# Substitutions in a minibinder against a putative pterin-4-alpha-carbinolamine dehydratase

The target is a putative pterin-4-alpha-carbinolamine dehydratase from Pseudomonadota.

Target sequence: MIHKLTSEERKTRLEGLPHWTAVPGRDAIQRSLRFADFNEAFGFMTRIAIKAQEMNHHPEWFNVYNRVDITLSTHDAHGLTERDILLAQFIDHVCAHTQPAA

Starting binder sequence: MDPVAEELAAIIREALRKNGFEEEYEVEVHAERVGEDRFILNIVLIPRDPERRREHPVLLRFQVRWVPGDPNFRVRQIS

All structures and binding outcomes described here are computed predictions rather than measurements.

## Trial 1: V75K

Binder V75, in strand 4, rests against target F38 and N63 and shares a backbone hydrogen bond with N63. On the matter of V75K, predicted binding is unaffected.

The lysine makes no lasting contact with the target, so the contacts do not explain the tie. V75 stays.

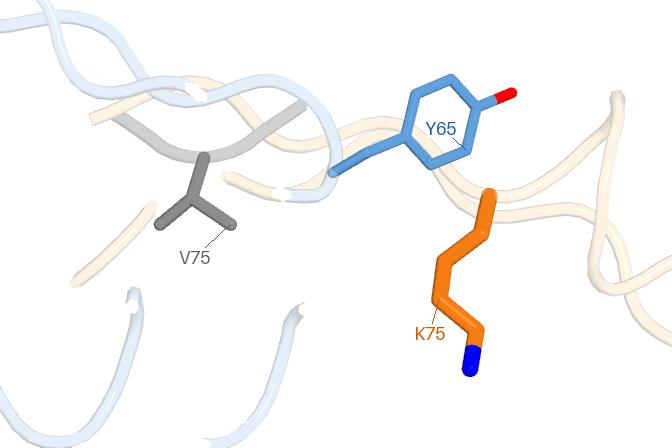
V75K near target Y65, with the old binder laid onto the new pose, the old side chain in gray, the new one in orange and the target in blue. Throughout, dashed lines are the polar contacts of just the one model drawn; a bond that most other predictions lack is treated as absent in the text.

## Trial 2: L41I

Binder L41, in strand 2, only grazes target F42. It seems from the prediction that the L41I variant binds about as strongly as the best design so far.

Isoleucine has no persistent target contact, which suggests that the leucine's light touch contributes little. L41 stays.

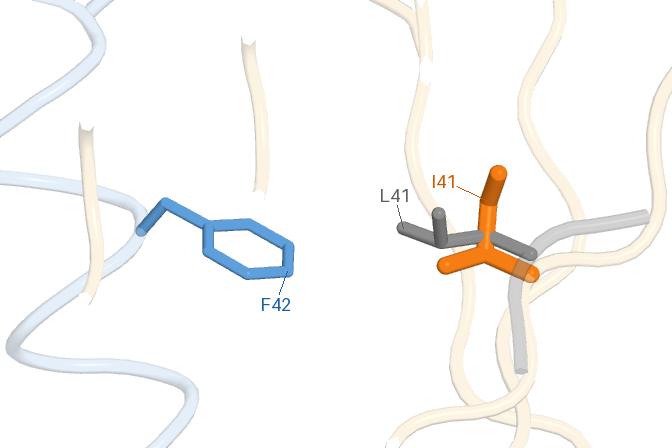
L41I beside target F42.

## Trial 3: L41V

This substitution shortens the same binder leucine at the edge of target F42. With L41V in place, the binder appears to match the best design so far in predicted affinity.

Valine also fails to engage the target, and binder I12 loses its packing against target F38, apparently at little cost. L41 is kept.

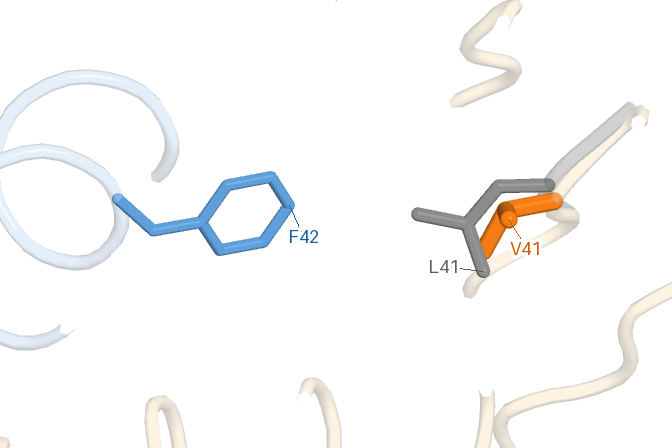
L41V beside target F42.

## Trial 4: F21T

Binder F21, in the loop after helix 1, lies across G43, T46, R47 and I50 of a target helix. Predicted affinity after F21T is reduced.

Threonine only brushes target T46. Because target G43 has no side chain, it probably leaves a hollow that a broad ring can cover and a small polar residue cannot. F21 stays.

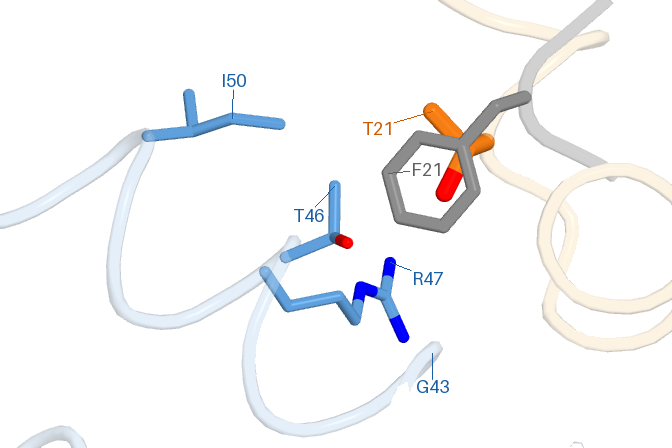
F21T with target G43, T46, R47 and I50.

## Trial 5: F73I

Binder F73, in the loop before strand 4, sits against target F38 and forms a backbone hydrogen bond with target Y65. The computed verdict on F73I is improved binding.

Isoleucine keeps both interactions, and elsewhere binder E24 gains a salt bridge to target R47. The smaller, branched side chain may fit more easily beside F38 and let the binder settle. F73I is carried forward.

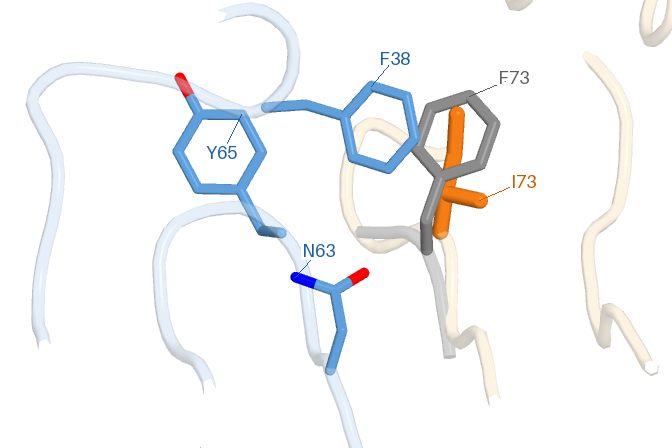
F73I with target F38, N63 and Y65.

## Trial 6: Y25V

Binder Y25, in strand 1, leans on target I50. On the matter of Y25V, predicted binding suffers greatly.

Valine no longer holds that contact. The salt bridge from binder E24 to target R47 also goes, as does the packing of binder V58 on target I50 and binder V75 on target N63. The tyrosine's bulk likely helps seat a wider part of the interface. Y25 stays.

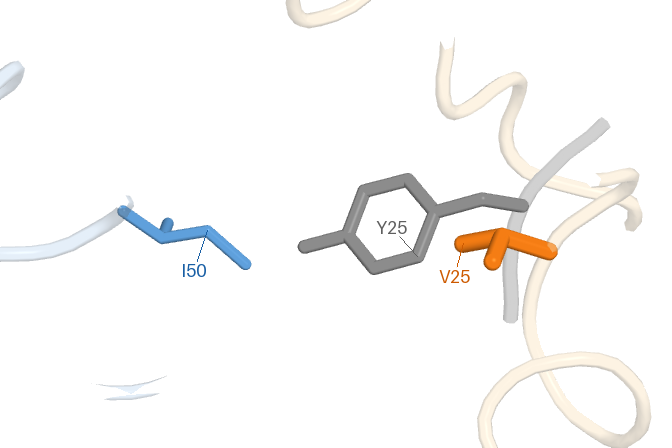
Y25V beside target I50.

## Trial 7: V75T

In the best design so far, binder V75 touches target F38, F42 and N63 and pairs with the N63 backbone. It seems from the prediction that the V75T variant binds more strongly than that design.

Threonine keeps the backbone pairing and the contact with both rings, and adds a hydrogen bond to N63. It is shaped much like valine, so the gain plausibly comes from offering a hydroxyl where the target's aromatic patch meets a polar residue. V75T is carried forward.

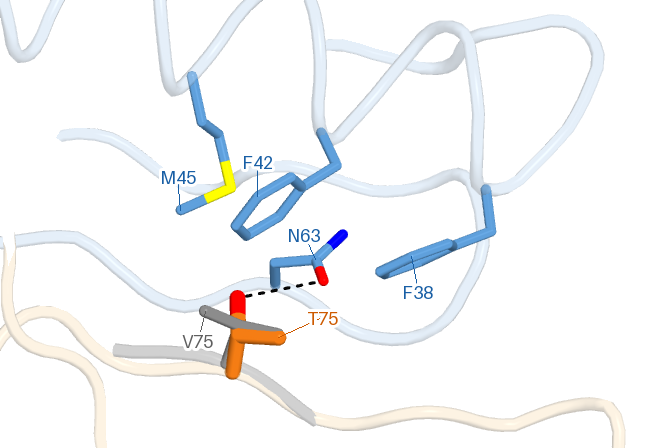
V75T with target F38, F42, M45 and N63.

## Trial 8: I11M

Binder I11, in helix 1, makes only glancing contact with target F38. With I11M in place, the binder is predicted to match the best design so far.

The longer methionine does settle against F38, but extra packing may add little on a ring that other binder residues already contact. I11 stays.

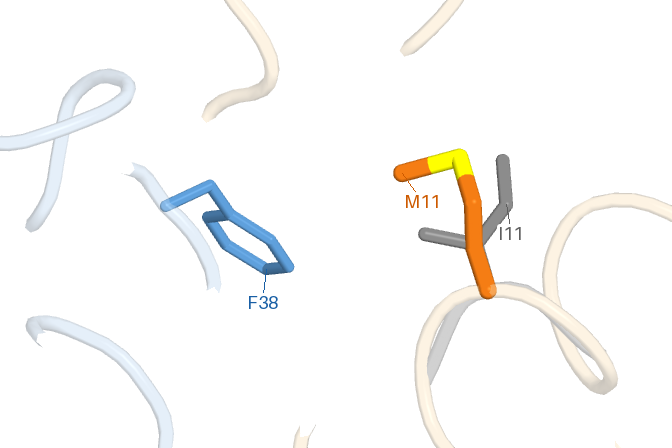
I11M beside target F38.

## Trial 9: F21Y

This substitution adds a hydroxyl to the binder ring that covers target G43, T46, R47 and I50. Modelled affinity after F21Y is unchanged.

Tyrosine preserves the packing and hydrogen-bonds to the target backbone at G43 and R47, while binder N19 loses its backbone hydrogen bond to R47. The gain and loss may cancel. F21 stays.

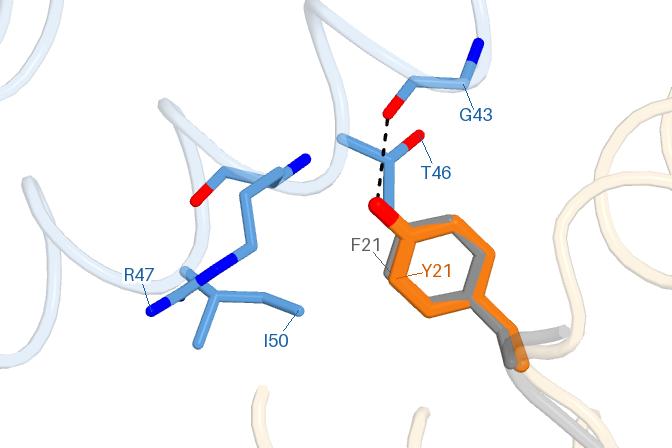
F21Y with target G43, T46, R47 and I50.

## Trial 10: I11L

Leucine replaces binder I11, which skims target F38. The computed verdict on I11L is unchanged binding.

Like methionine, leucine packs more fully against F38, again suggesting that closer contact from this position is worth little. I11 is kept.

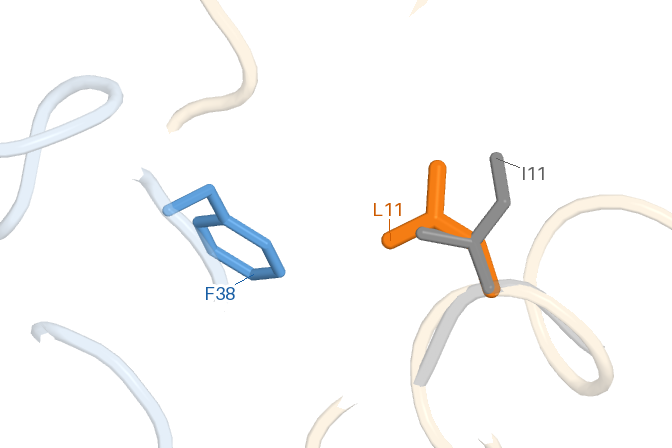
I11L beside target F38.

## Trial 11: S79H

S79, the binder's C-terminal residue, has no stable contact with the target. On the matter of S79H, predicted binding improves.

The histidine lies against H58 in a target loop. Its ring probably spans a gap that serine is too short to cross, extending the interface beyond strand 4. S79H is carried forward.

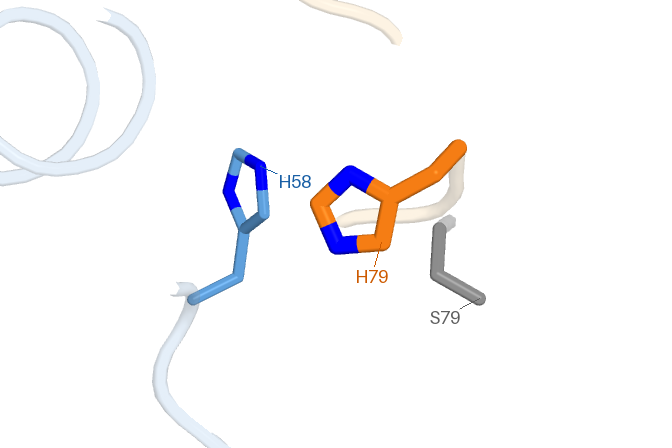
S79H beside target H58.

## Trial 12: R76H

Binder R76, in strand 4, rests on F62 of a target strand. It seems that the R76H variant binds about as strongly, by prediction, as the best design so far.

Histidine touches target W61 and F62 only lightly, so the arginine's fuller packing is probably dispensable. R76 stays.

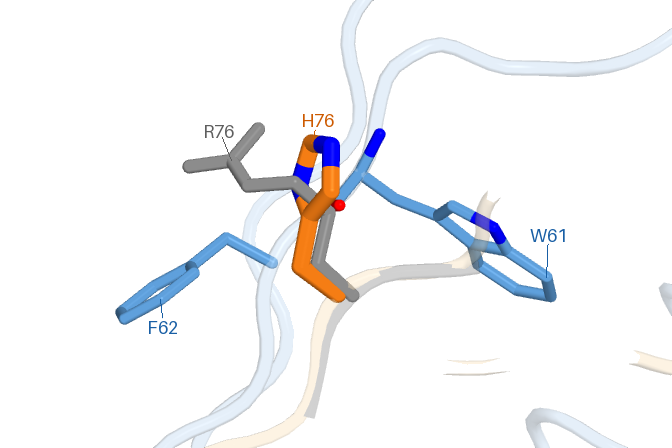
R76H with target W61 and F62.

## Trial 13: I11M

Methionine again replaces binder I11 at the fringe of target F38, now in a binder carrying H79. With I11M in place, the binder appears to match the best design so far in computed affinity.

This time methionine merely grazes F38. A tie with or without close packing points to a peripheral position. I11 stays.

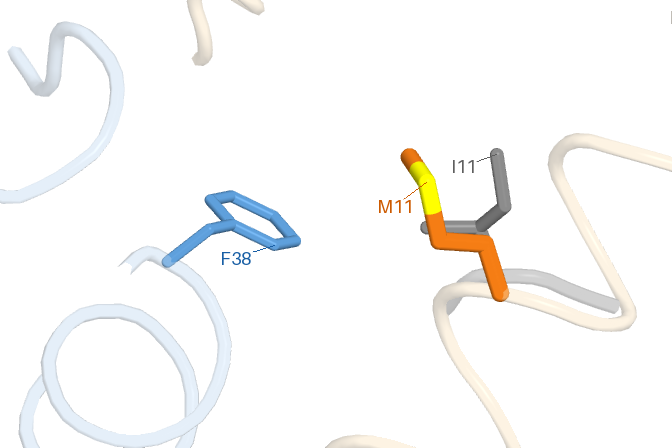
I11M beside target F38.

## Trial 14: I73F

This substitution restores phenylalanine in place of binder I73, which contacts target F38 and pairs with the backbone of target Y65. Predicted affinity after I73F is reduced.

Phenylalanine makes the same contacts, so they do not explain the drop. The result agrees with trial 5 and may reflect a subtler difference in fit. I73 stays.

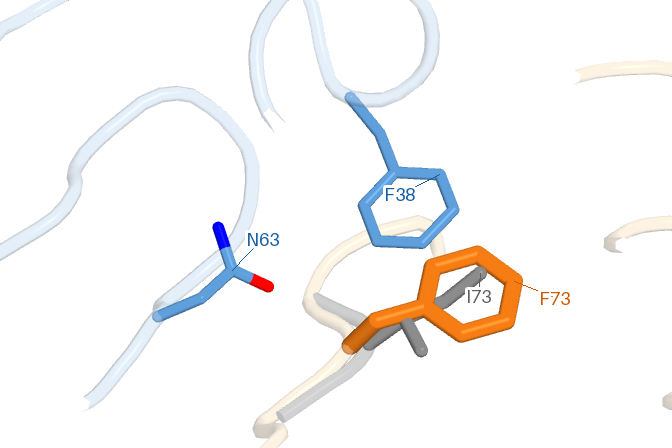
I73F with target F38 and N63.

## Trial 15: F21Y

Tyrosine again replaces binder F21 over target G43, T46, R47 and I50, this time with binder H79 present. The computed verdict on F21Y is unchanged binding.

The ring keeps its packing and gains hydrogen bonds to the target backbone at G43 and R47. However, target R47 loses its hydrogen bond with binder N19 and its salt bridge with binder E24, and binder V58 comes away from target Q53. The hydroxyl seems again to trade one set of interactions for another. F21 stays.

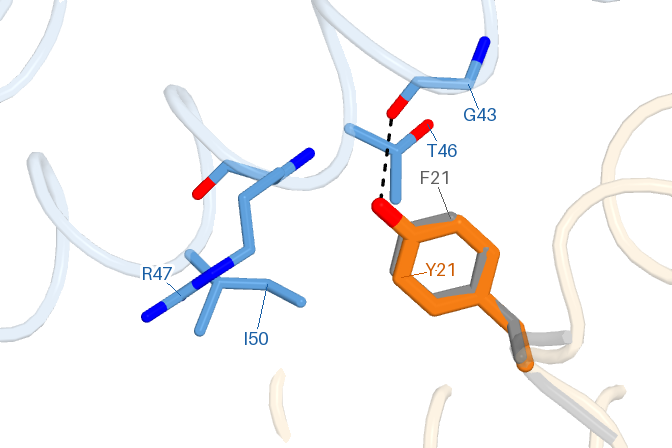
F21Y with target G43, T46, R47 and I50.

## Trial 16: T75V

Valine returns in place of binder T75, which touches target F38 and F42 and holds target N63 by backbone pairing and a further hydrogen bond. On the matter of T75V, predicted binding suffers.

Valine contacts all three residues and keeps the pairing, but cannot make the further bond. Binder A15 gains contact with target F42, while binder P57 and V58 lose their hold on target Q53. Together with trial 7, this suggests that the hydroxyl matters. T75 stays.

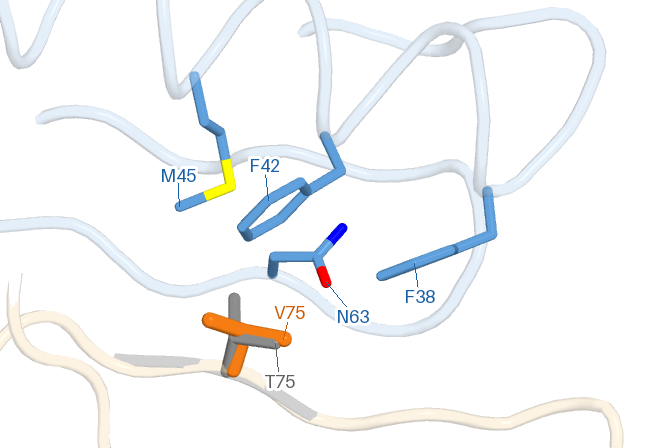
T75V with target F38, F42, M45 and N63.

## Trial 17: L41T

A small polar residue replaces binder L41, which just reaches target F42. It seems from the prediction that the L41T variant binds about as strongly as the best design so far.

Threonine has no lasting target contact, and binder A15 picks up packing on target F38. With isoleucine and valine also tolerated, position 41 likely contributes little to the interface. L41 stays.

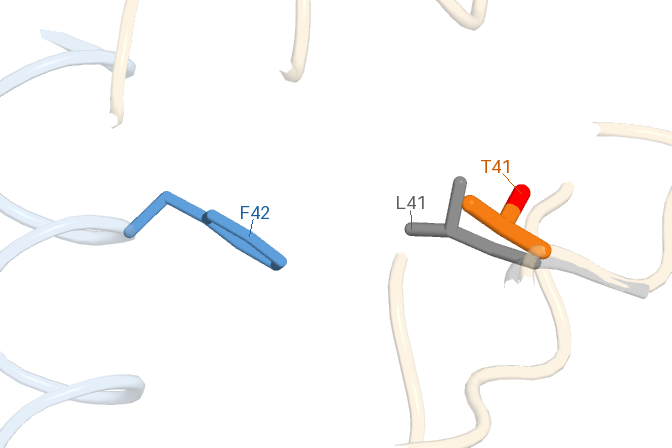
L41T beside target F42.

## Trial 18: R76K

This substitution keeps the positive charge of binder R76, which lies against target F62. With R76K in place, the binder is expected to match the best design so far.

Lysine, like histidine, only skims target W61 and F62, again implying that close packing here is optional. R76 stays.

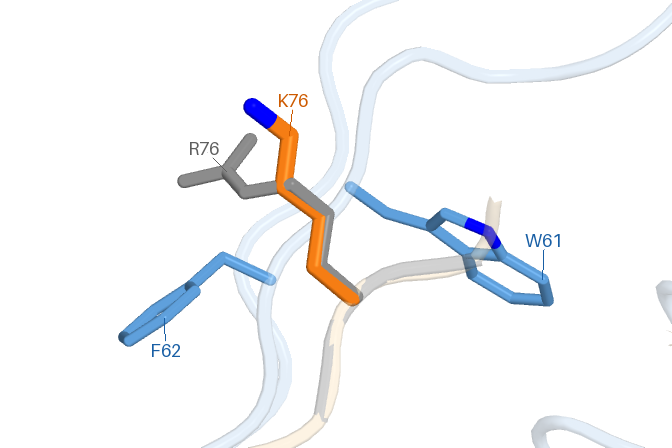
R76K with target W61 and F62.

## The best design

The best design overall carries F73I, V75T and S79H. It is predicted to bind far better than the starting design, and its interface is modelled with confidence.

Final binder sequence: MDPVAEELAAIIREALRKNGFEEEYEVEVHAERVGEDRFILNIVLIPRDPERRREHPVLLRFQVRWVPGDPNIRTRQIH

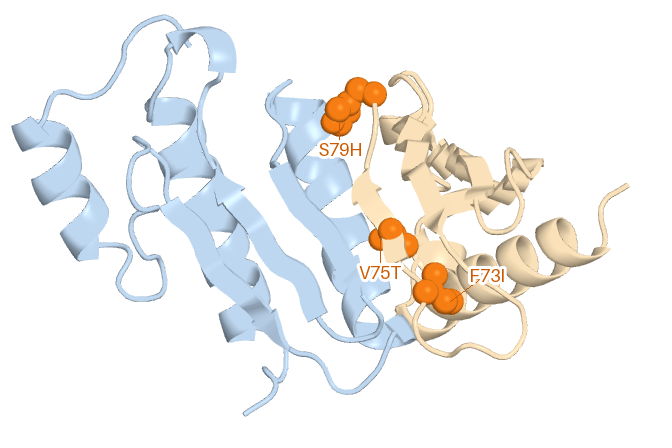
The whole final complex, with the target in pale blue, the binder in pale orange and the side chains changed by F73I, V75T and S79H as orange spheres.

## What this target wants from a binder

Along the target's helical surface from G43 to I50, the predictions favor large aromatic side chains: phenylalanine or tyrosine at binder position 21 and tyrosine at 25. Binder I12, L16, I43, L45, V58, L60 and F62 add hydrophobic cover from target F38 to Q53, though none of them is varied here.

Along target W61 to Y65, the predictions favor backbone pairing through binder positions 73 and 75. Isoleucine is preferred at 73, beside target F38, and threonine at 75, where it can both pack on the aromatic patch and hydrogen-bond to target N63. Histidine at binder position 79 extends the contact to target H58.

The predictions argue against shrinking the binder's rings to threonine at 21 or, above all, valine at 25, and against returning to phenylalanine at 73 or valine at 75. They are indifferent to the substitutions tried at binder positions 11, 41 and 76.